The starting design was a helical minibinder of 86 residues, with its first two helices laid against a DUF305 domain-containing protein from Alphaproteobacteria. The structures, and the effect of each mutation, were inferred computationally rather than measured.

Here is the target: MTRLSLIAFSSALAISTASAQQPASKPAMDPGMHMKMQPMGSDSAATKGYKQSMMTMMSGMPPYTGDADVDFMKQMKGHHQAAIDMAKVELANGKDAEAKKLAEEIVAAQEKEIVTIDKWLKAKGK

And here is the starting binder: SAAARRREQSSFLVTFLEQVVKNARKKGIEPREQLEGAAPPLSEALQAAGLPDNRAIEGLVREVLAKEKDPDVRDLLRAYIEILRQ

A model of the two together, with the target as the first chain:
Amino acid sequence: MTRLSLIAFSSALAISTASAQQPASKPAMDPGMHMKMQPMGSDSAATKGYKQSMMTMMSGMPPYTGDADVDFMKQMKGHHQAAIDMAKVELANGKDAEAKKLAEEIVAAQEKEIVTIDKWLKAKGK
Amino acid sequence: SAAARRREQSSFLVTFLEQVVKNARKKGIEPREQLEGAAPPLSEALQAAGLPDNRAIEGLVREVLAKEKDPDVRDLLRAYIEILRQ
């Protein structure tokens, strides 16, 4: 099925990324202690992995070109890679079979979409 | 405390720039080129961490630069100052 757009925004991408930006999971923490992306020594292995995926995505962001199609493809590649990284953290650390199954599906679908993105960028000389 | 916040801001800045170097090397591009895309989210994160504007961020960057020894990170700290002044 070519519902790649559904898979591309199959909420898991947006949900996982958006949740990493929200402090809701630790509302009682000292505001100065939660630099949202930075892994902390007291963090679990999974939390360090999720935070590292965000650090990698943001520190690797391409500059905006002003071309809507090019910027979509370049920025979506970065978001897909971060979602794949987070899914791998879940596969390595998670215990729930349903969550791990979704993580496997995310990796497979979004790796295929990155191949499509890379082909498009190459074809456009980007 | 203010001192603890400052240490966290400094640690975050250095760690972020180290990741910029790593991303650039993986892609085969210059770290300064990667920084041009990474600077806006870095500035947003530092603002969220309590540095309200580019002048405040530059103050942190200069403080870190005075102590930083890694030449790749030092070069990016200098480049970031240039970006903040645009």

On binder helix 1, F12 and F16 met a methionine-rich patch around target M55, while S11 and Q19 hydrogen-bonded to target Q38 and Q52. Binder N23 and K27, with Q34 from helix 2, held the target backbone between T56 and M61. We'll call the best design at each point the reference, beginning with this one.

The first variant, R5I/Q47R, changed two binder residues with no steady target contact. Its predicted binding was on par with the reference, which stayed. I5 only grazed target P31 and R47 found no partner, suggesting peripheral positions.

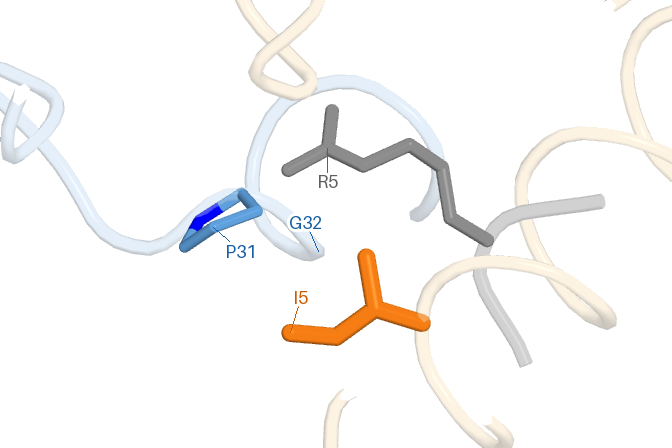
Here is R5I, with the old side chain gray, the new one orange, and target P31 and G32 blue. Each close-up shows one of several predicted models, with close polar atoms joined by dashes; a bond that most other predictions lack is treated as absent in the text.

In E8I/Q34K, the old E8 had brushed target M35 and Q38, and Q34 had hydrogen-bonded to the backbone of target G60 and M61. The pair made for a far worse predicted binder. It could not be placed reliably, so lost backbone bonds are only a possible explanation.

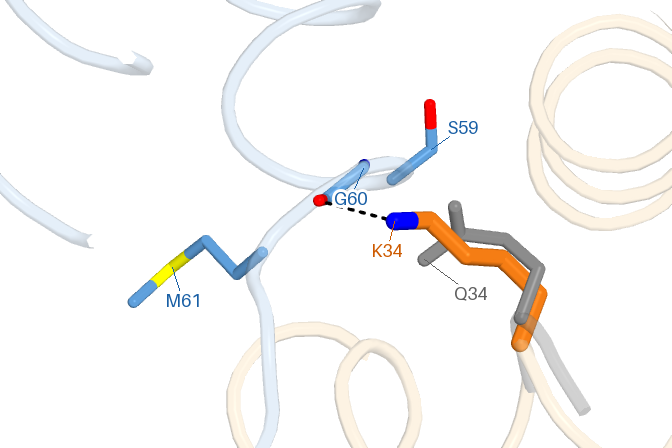
Q34K is shown beside target S59, G60 and M61.

R5A/A38V changed the free R5 and an alanine resting on target S59. These mutations greatly impaired modelled binding. V38 reached target M61 too, but binder Q34 lost its bond to target G60, and binder P41 left target M58. Perhaps the branched valine crowded a close fit.

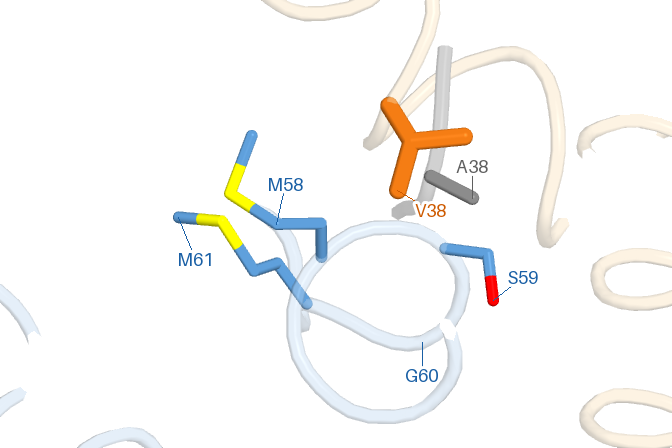
A38V appears against target M58 through M61.

Next came E8L/F16M, changing the lightly engaged E8 and a ring lying on target M55, M58 and S59. Predicted binding was weaker than the reference's. M16 kept those partners and L8 settled on target M35, so the contacts don't explain it. A flexible methionine may fill the site less well than a flat ring.

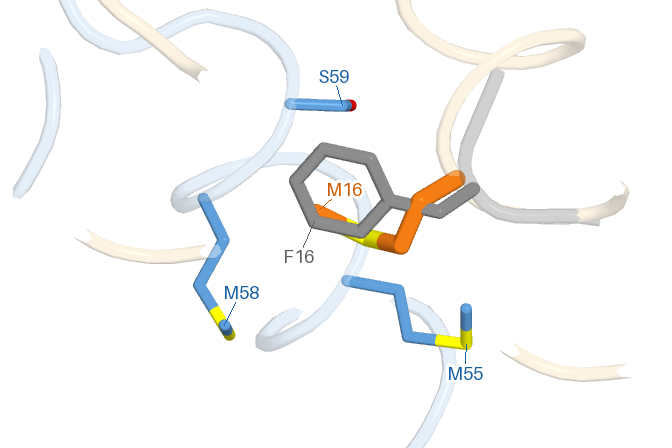
F16M is drawn with target M55, M58 and S59.

R5I/Q19N revisited the free R5 and shortened the amide bonded to target Q52. This made for a better predicted binder, and it became the reference. I5 had no steady contact, while N19 kept the bond and also leaned on target M55. The shorter amide plausibly fitted more snugly, though neither mutation was tested alone.

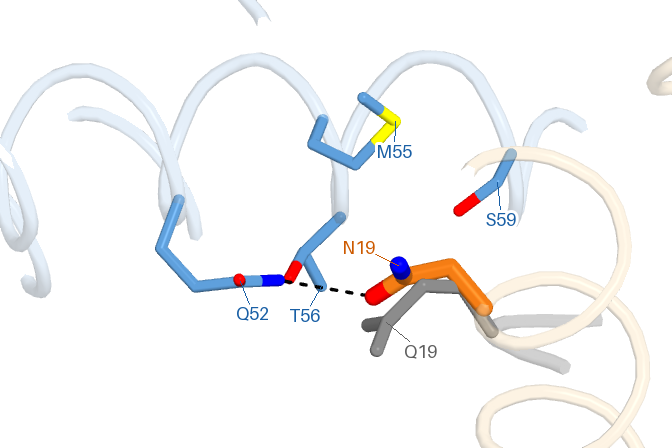
Q19N is seen among target Q52, M55, T56 and S59.

On that background, S11P/F12I replaced the serine bonded to target Q38 and the ring against target M35, Q38 and M55. Modelled binding was severely impaired, and the binder shifted. Neither position now hydrogen-bonded to target Q38, and I12 missed target M55. Proline may have distorted the helix, and isoleucine probably lacked the ring's reach.

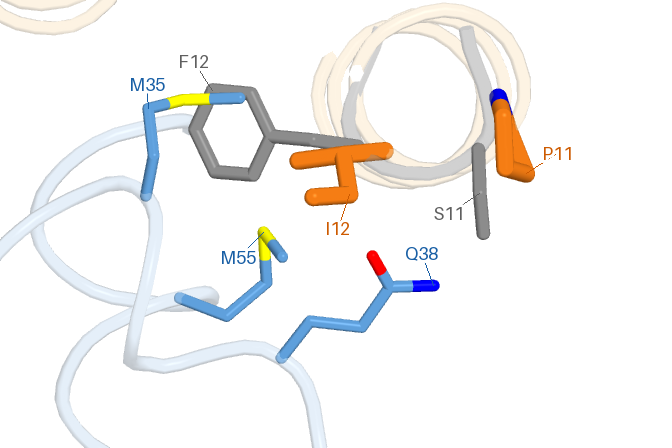
S11P/F12I is shown with target M35, Q38 and M55.

N19Y/Q34T changed the asparagine on target Q52 and M55, and the glutamine holding the target backbone from S59 to M61. Computed binding was weaker than the reference's. Y19 lay on target M55 and T56 without the hydrogen bond, and T34 only skimmed its site. Tyrosine was perhaps too bulky, and threonine too short.

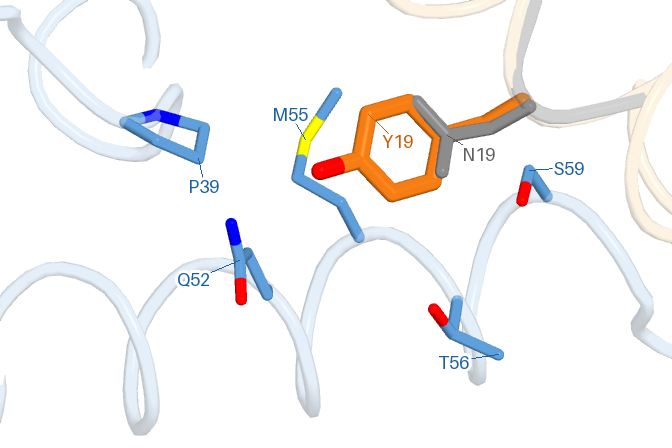
N19Y appears near target Q52, M55 and T56.

E8Q/Q9V altered two residues that lightly touched the target around M35. It made for an essentially unchanged predicted binder and was not kept. V9 met target M29 and Q8 remained marginal, so this edge apparently contributed little.

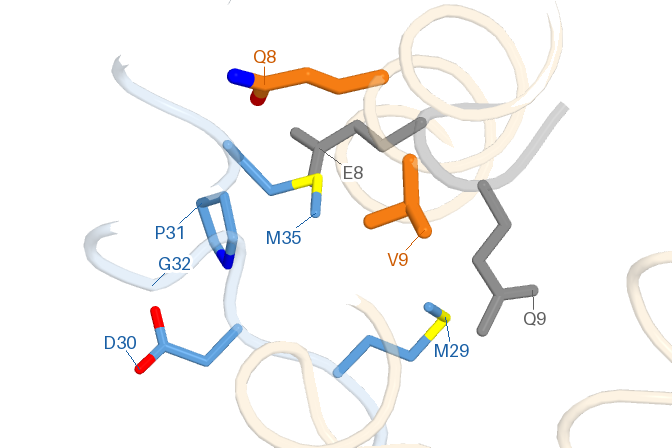
E8Q/Q9V is drawn with target M29, P31 and M35.

In P41R/A48S, the proline had rested on target M58 and M61, and the alanine on target H34. The mutations had little effect on predicted binding, and the reference stood. S48 retained target H34, while R41 kept only target M61. Arginine's hydrocarbon stem may have partly substituted for proline.

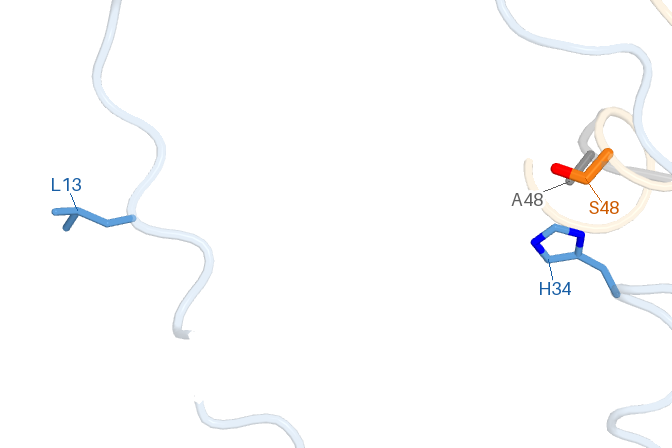
A48S is shown with target L13 and H34.

N19H/E44Y put rings in place of the asparagine on target Q52 and M55 and an unengaged glutamate. Predicted binding was weaker than the reference's. H19 kept both partners and Y44 found none, but binder S11 lost its bond to target Q38. A larger residue at 19 may have nudged the helix.

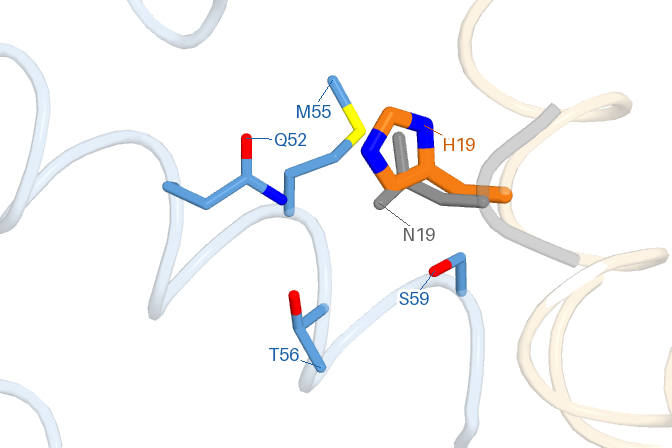
N19H is seen beside target Q52, M55, T56 and S59.

T15L/E36R replaced a threonine hydrogen-bonded to target Q38 and a glutamate with no steady partner. It made for a better predicted binder, and both mutations were carried forward. L15 nestled against target P39 and M55, while R36 grazed target P63. Binder F12 gained target H34, and binder E44 and A45 gained target M33. Broader nonpolar contact probably helped, though the two mutations were not separated.

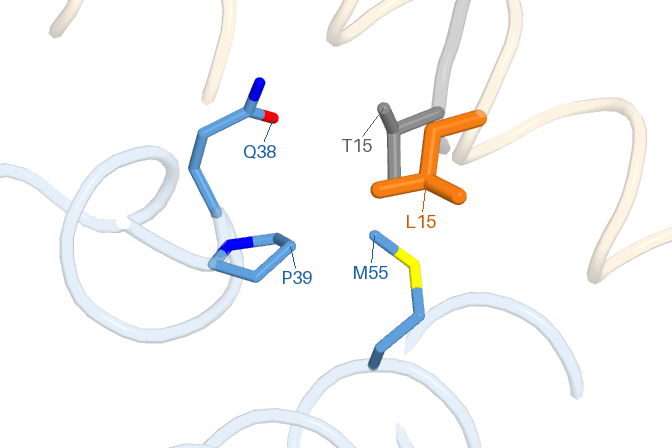
T15L appears with target Q38, P39 and M55.

A45S/A49P changed two alanines on target H34, the first also touching target M33. The pair impaired modelled binding. S45 lost target M33, P49 moved to target P31, and binder F12 and L15 lost target H34 and P39, respectively. Both replacements favor helices less than alanine does, which may have unsettled this end.

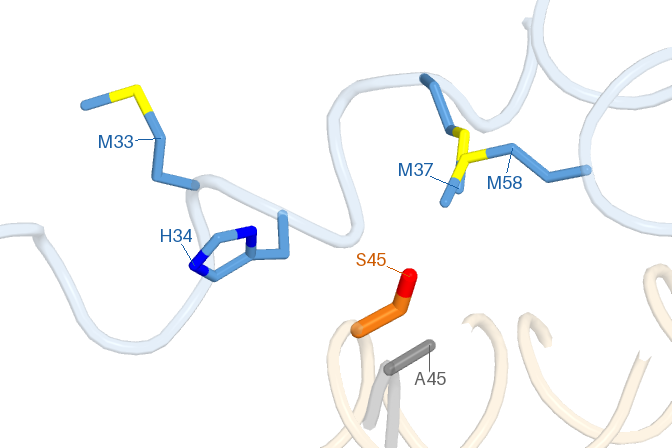
A45S is drawn among target M33, H34, M37 and M58.

F12S/A49E removed the ring contacting target H34, M37, Q38 and M55, along with an alanine on target H34. Predicted binding was far weaker than the reference's. S12 hydrogen-bonded to target Q38, and E49 merely brushed target M37. A polar contact probably could not repay the lost aromatic surface.

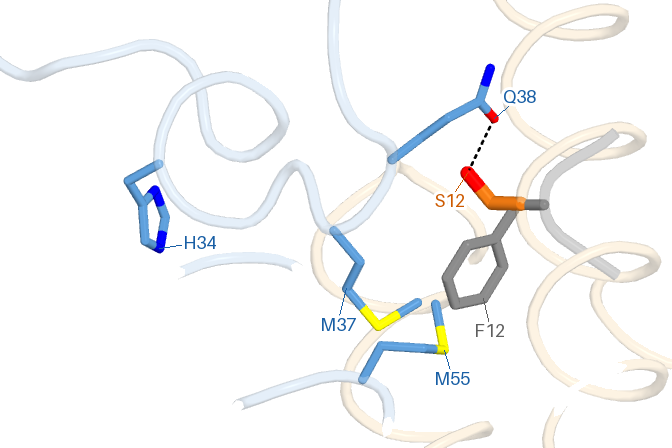
F12S is shown with target H34, M37, Q38 and M55.

Q34A/A49R changed the glutamine bonded to target G60 and M61, and that same alanine on target H34. It made for a far worse predicted binder. A34 and R49 only grazed target M61 and M37, respectively. Alanine's side chain cannot hydrogen-bond, and arginine may have been too large for its site.

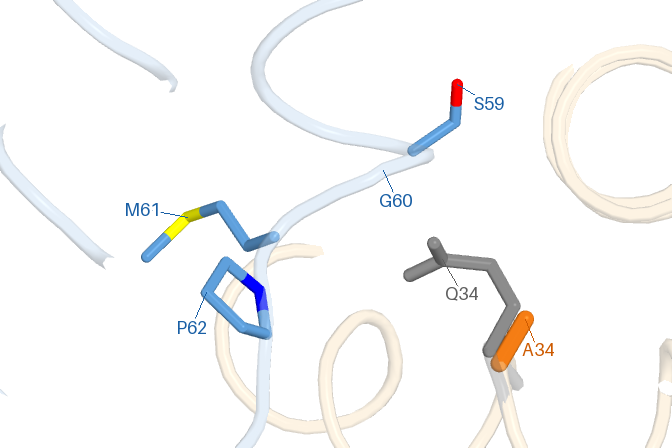
Q34A appears alongside target S59 through P62.

F12N/F16I replaced both rings flanking target M55. These mutations sharply impaired computed binding, and the binder changed position. N12 made only glancing contacts, I16 lost target S59, and binder N19 and N23 lost their bonds to target Q52 and T56. The rings likely helped align the helix's polar groups.

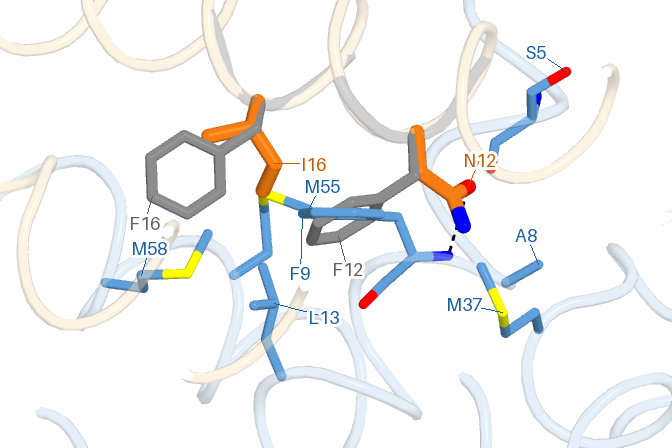
F12N/F16I is shown near target M37, M55 and M58, with the old binder laid onto the new pose.

P41V/A48G changed the proline on target M58 and M61 and an alanine skimming target G32 through H34. Predicted binding was weaker than the reference's. V41 kept its partners and G48 made a backbone hydrogen bond to target G32, but binder E44 and A45 left target M33, and binder A49 left target H34. Glycine's flexibility may have loosened helix 2.

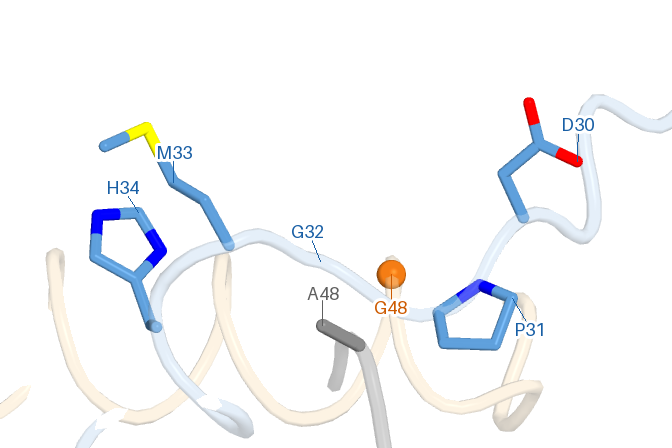
A48G is seen beside target D30 through H34.

So the best design overall was R5I/T15L/Q19N/E36R, with a confidently modelled interface and far better predicted binding than the start.

Here is its sequence: SAAAIRREQSSFLVLFLENVVKNARKKGIEPREQLRGAAPPLSEALQAAGLPDNRAIEGLVREVLAKEKDPDVRDLLRAYIEILRQ

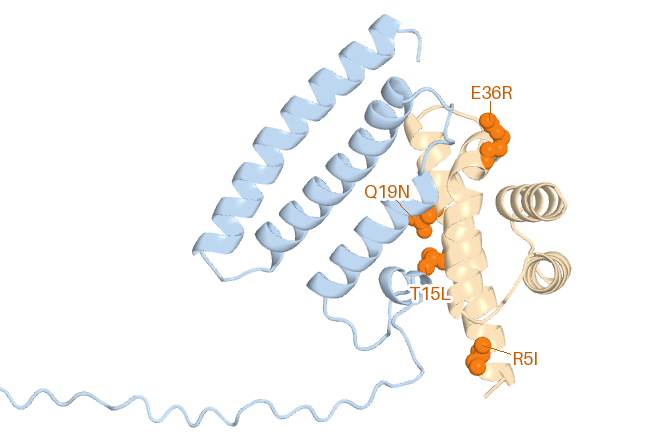
The whole final complex shows the target in pale blue, the binder in pale orange, and the mutated side chains as orange spheres.

What does this target want, then? The predictions favored a nonpolar center around target M55, supplied by aromatic F12 and F16 and aliphatic L15 on the binder. Around it they favored hydrogen-bonding side chains: binder S11 for target Q38, a compact N19 for target Q52, and N23, K27 and a long Q34 for the target backbone from T56 to M61. Along helix 2 they favored alanines, at 38 against target S59 and at 45 and 49 by target M33 and H34.

Binder positions 5, 9 and 47 looked permissive. Since mutations came in pairs, individual preferences remain inferences, but the predictions argued against removing the phenylalanines, putting a ring at 19, replacing Q34, enlarging A38 or A49, or introducing proline or glycine into the contacting helices.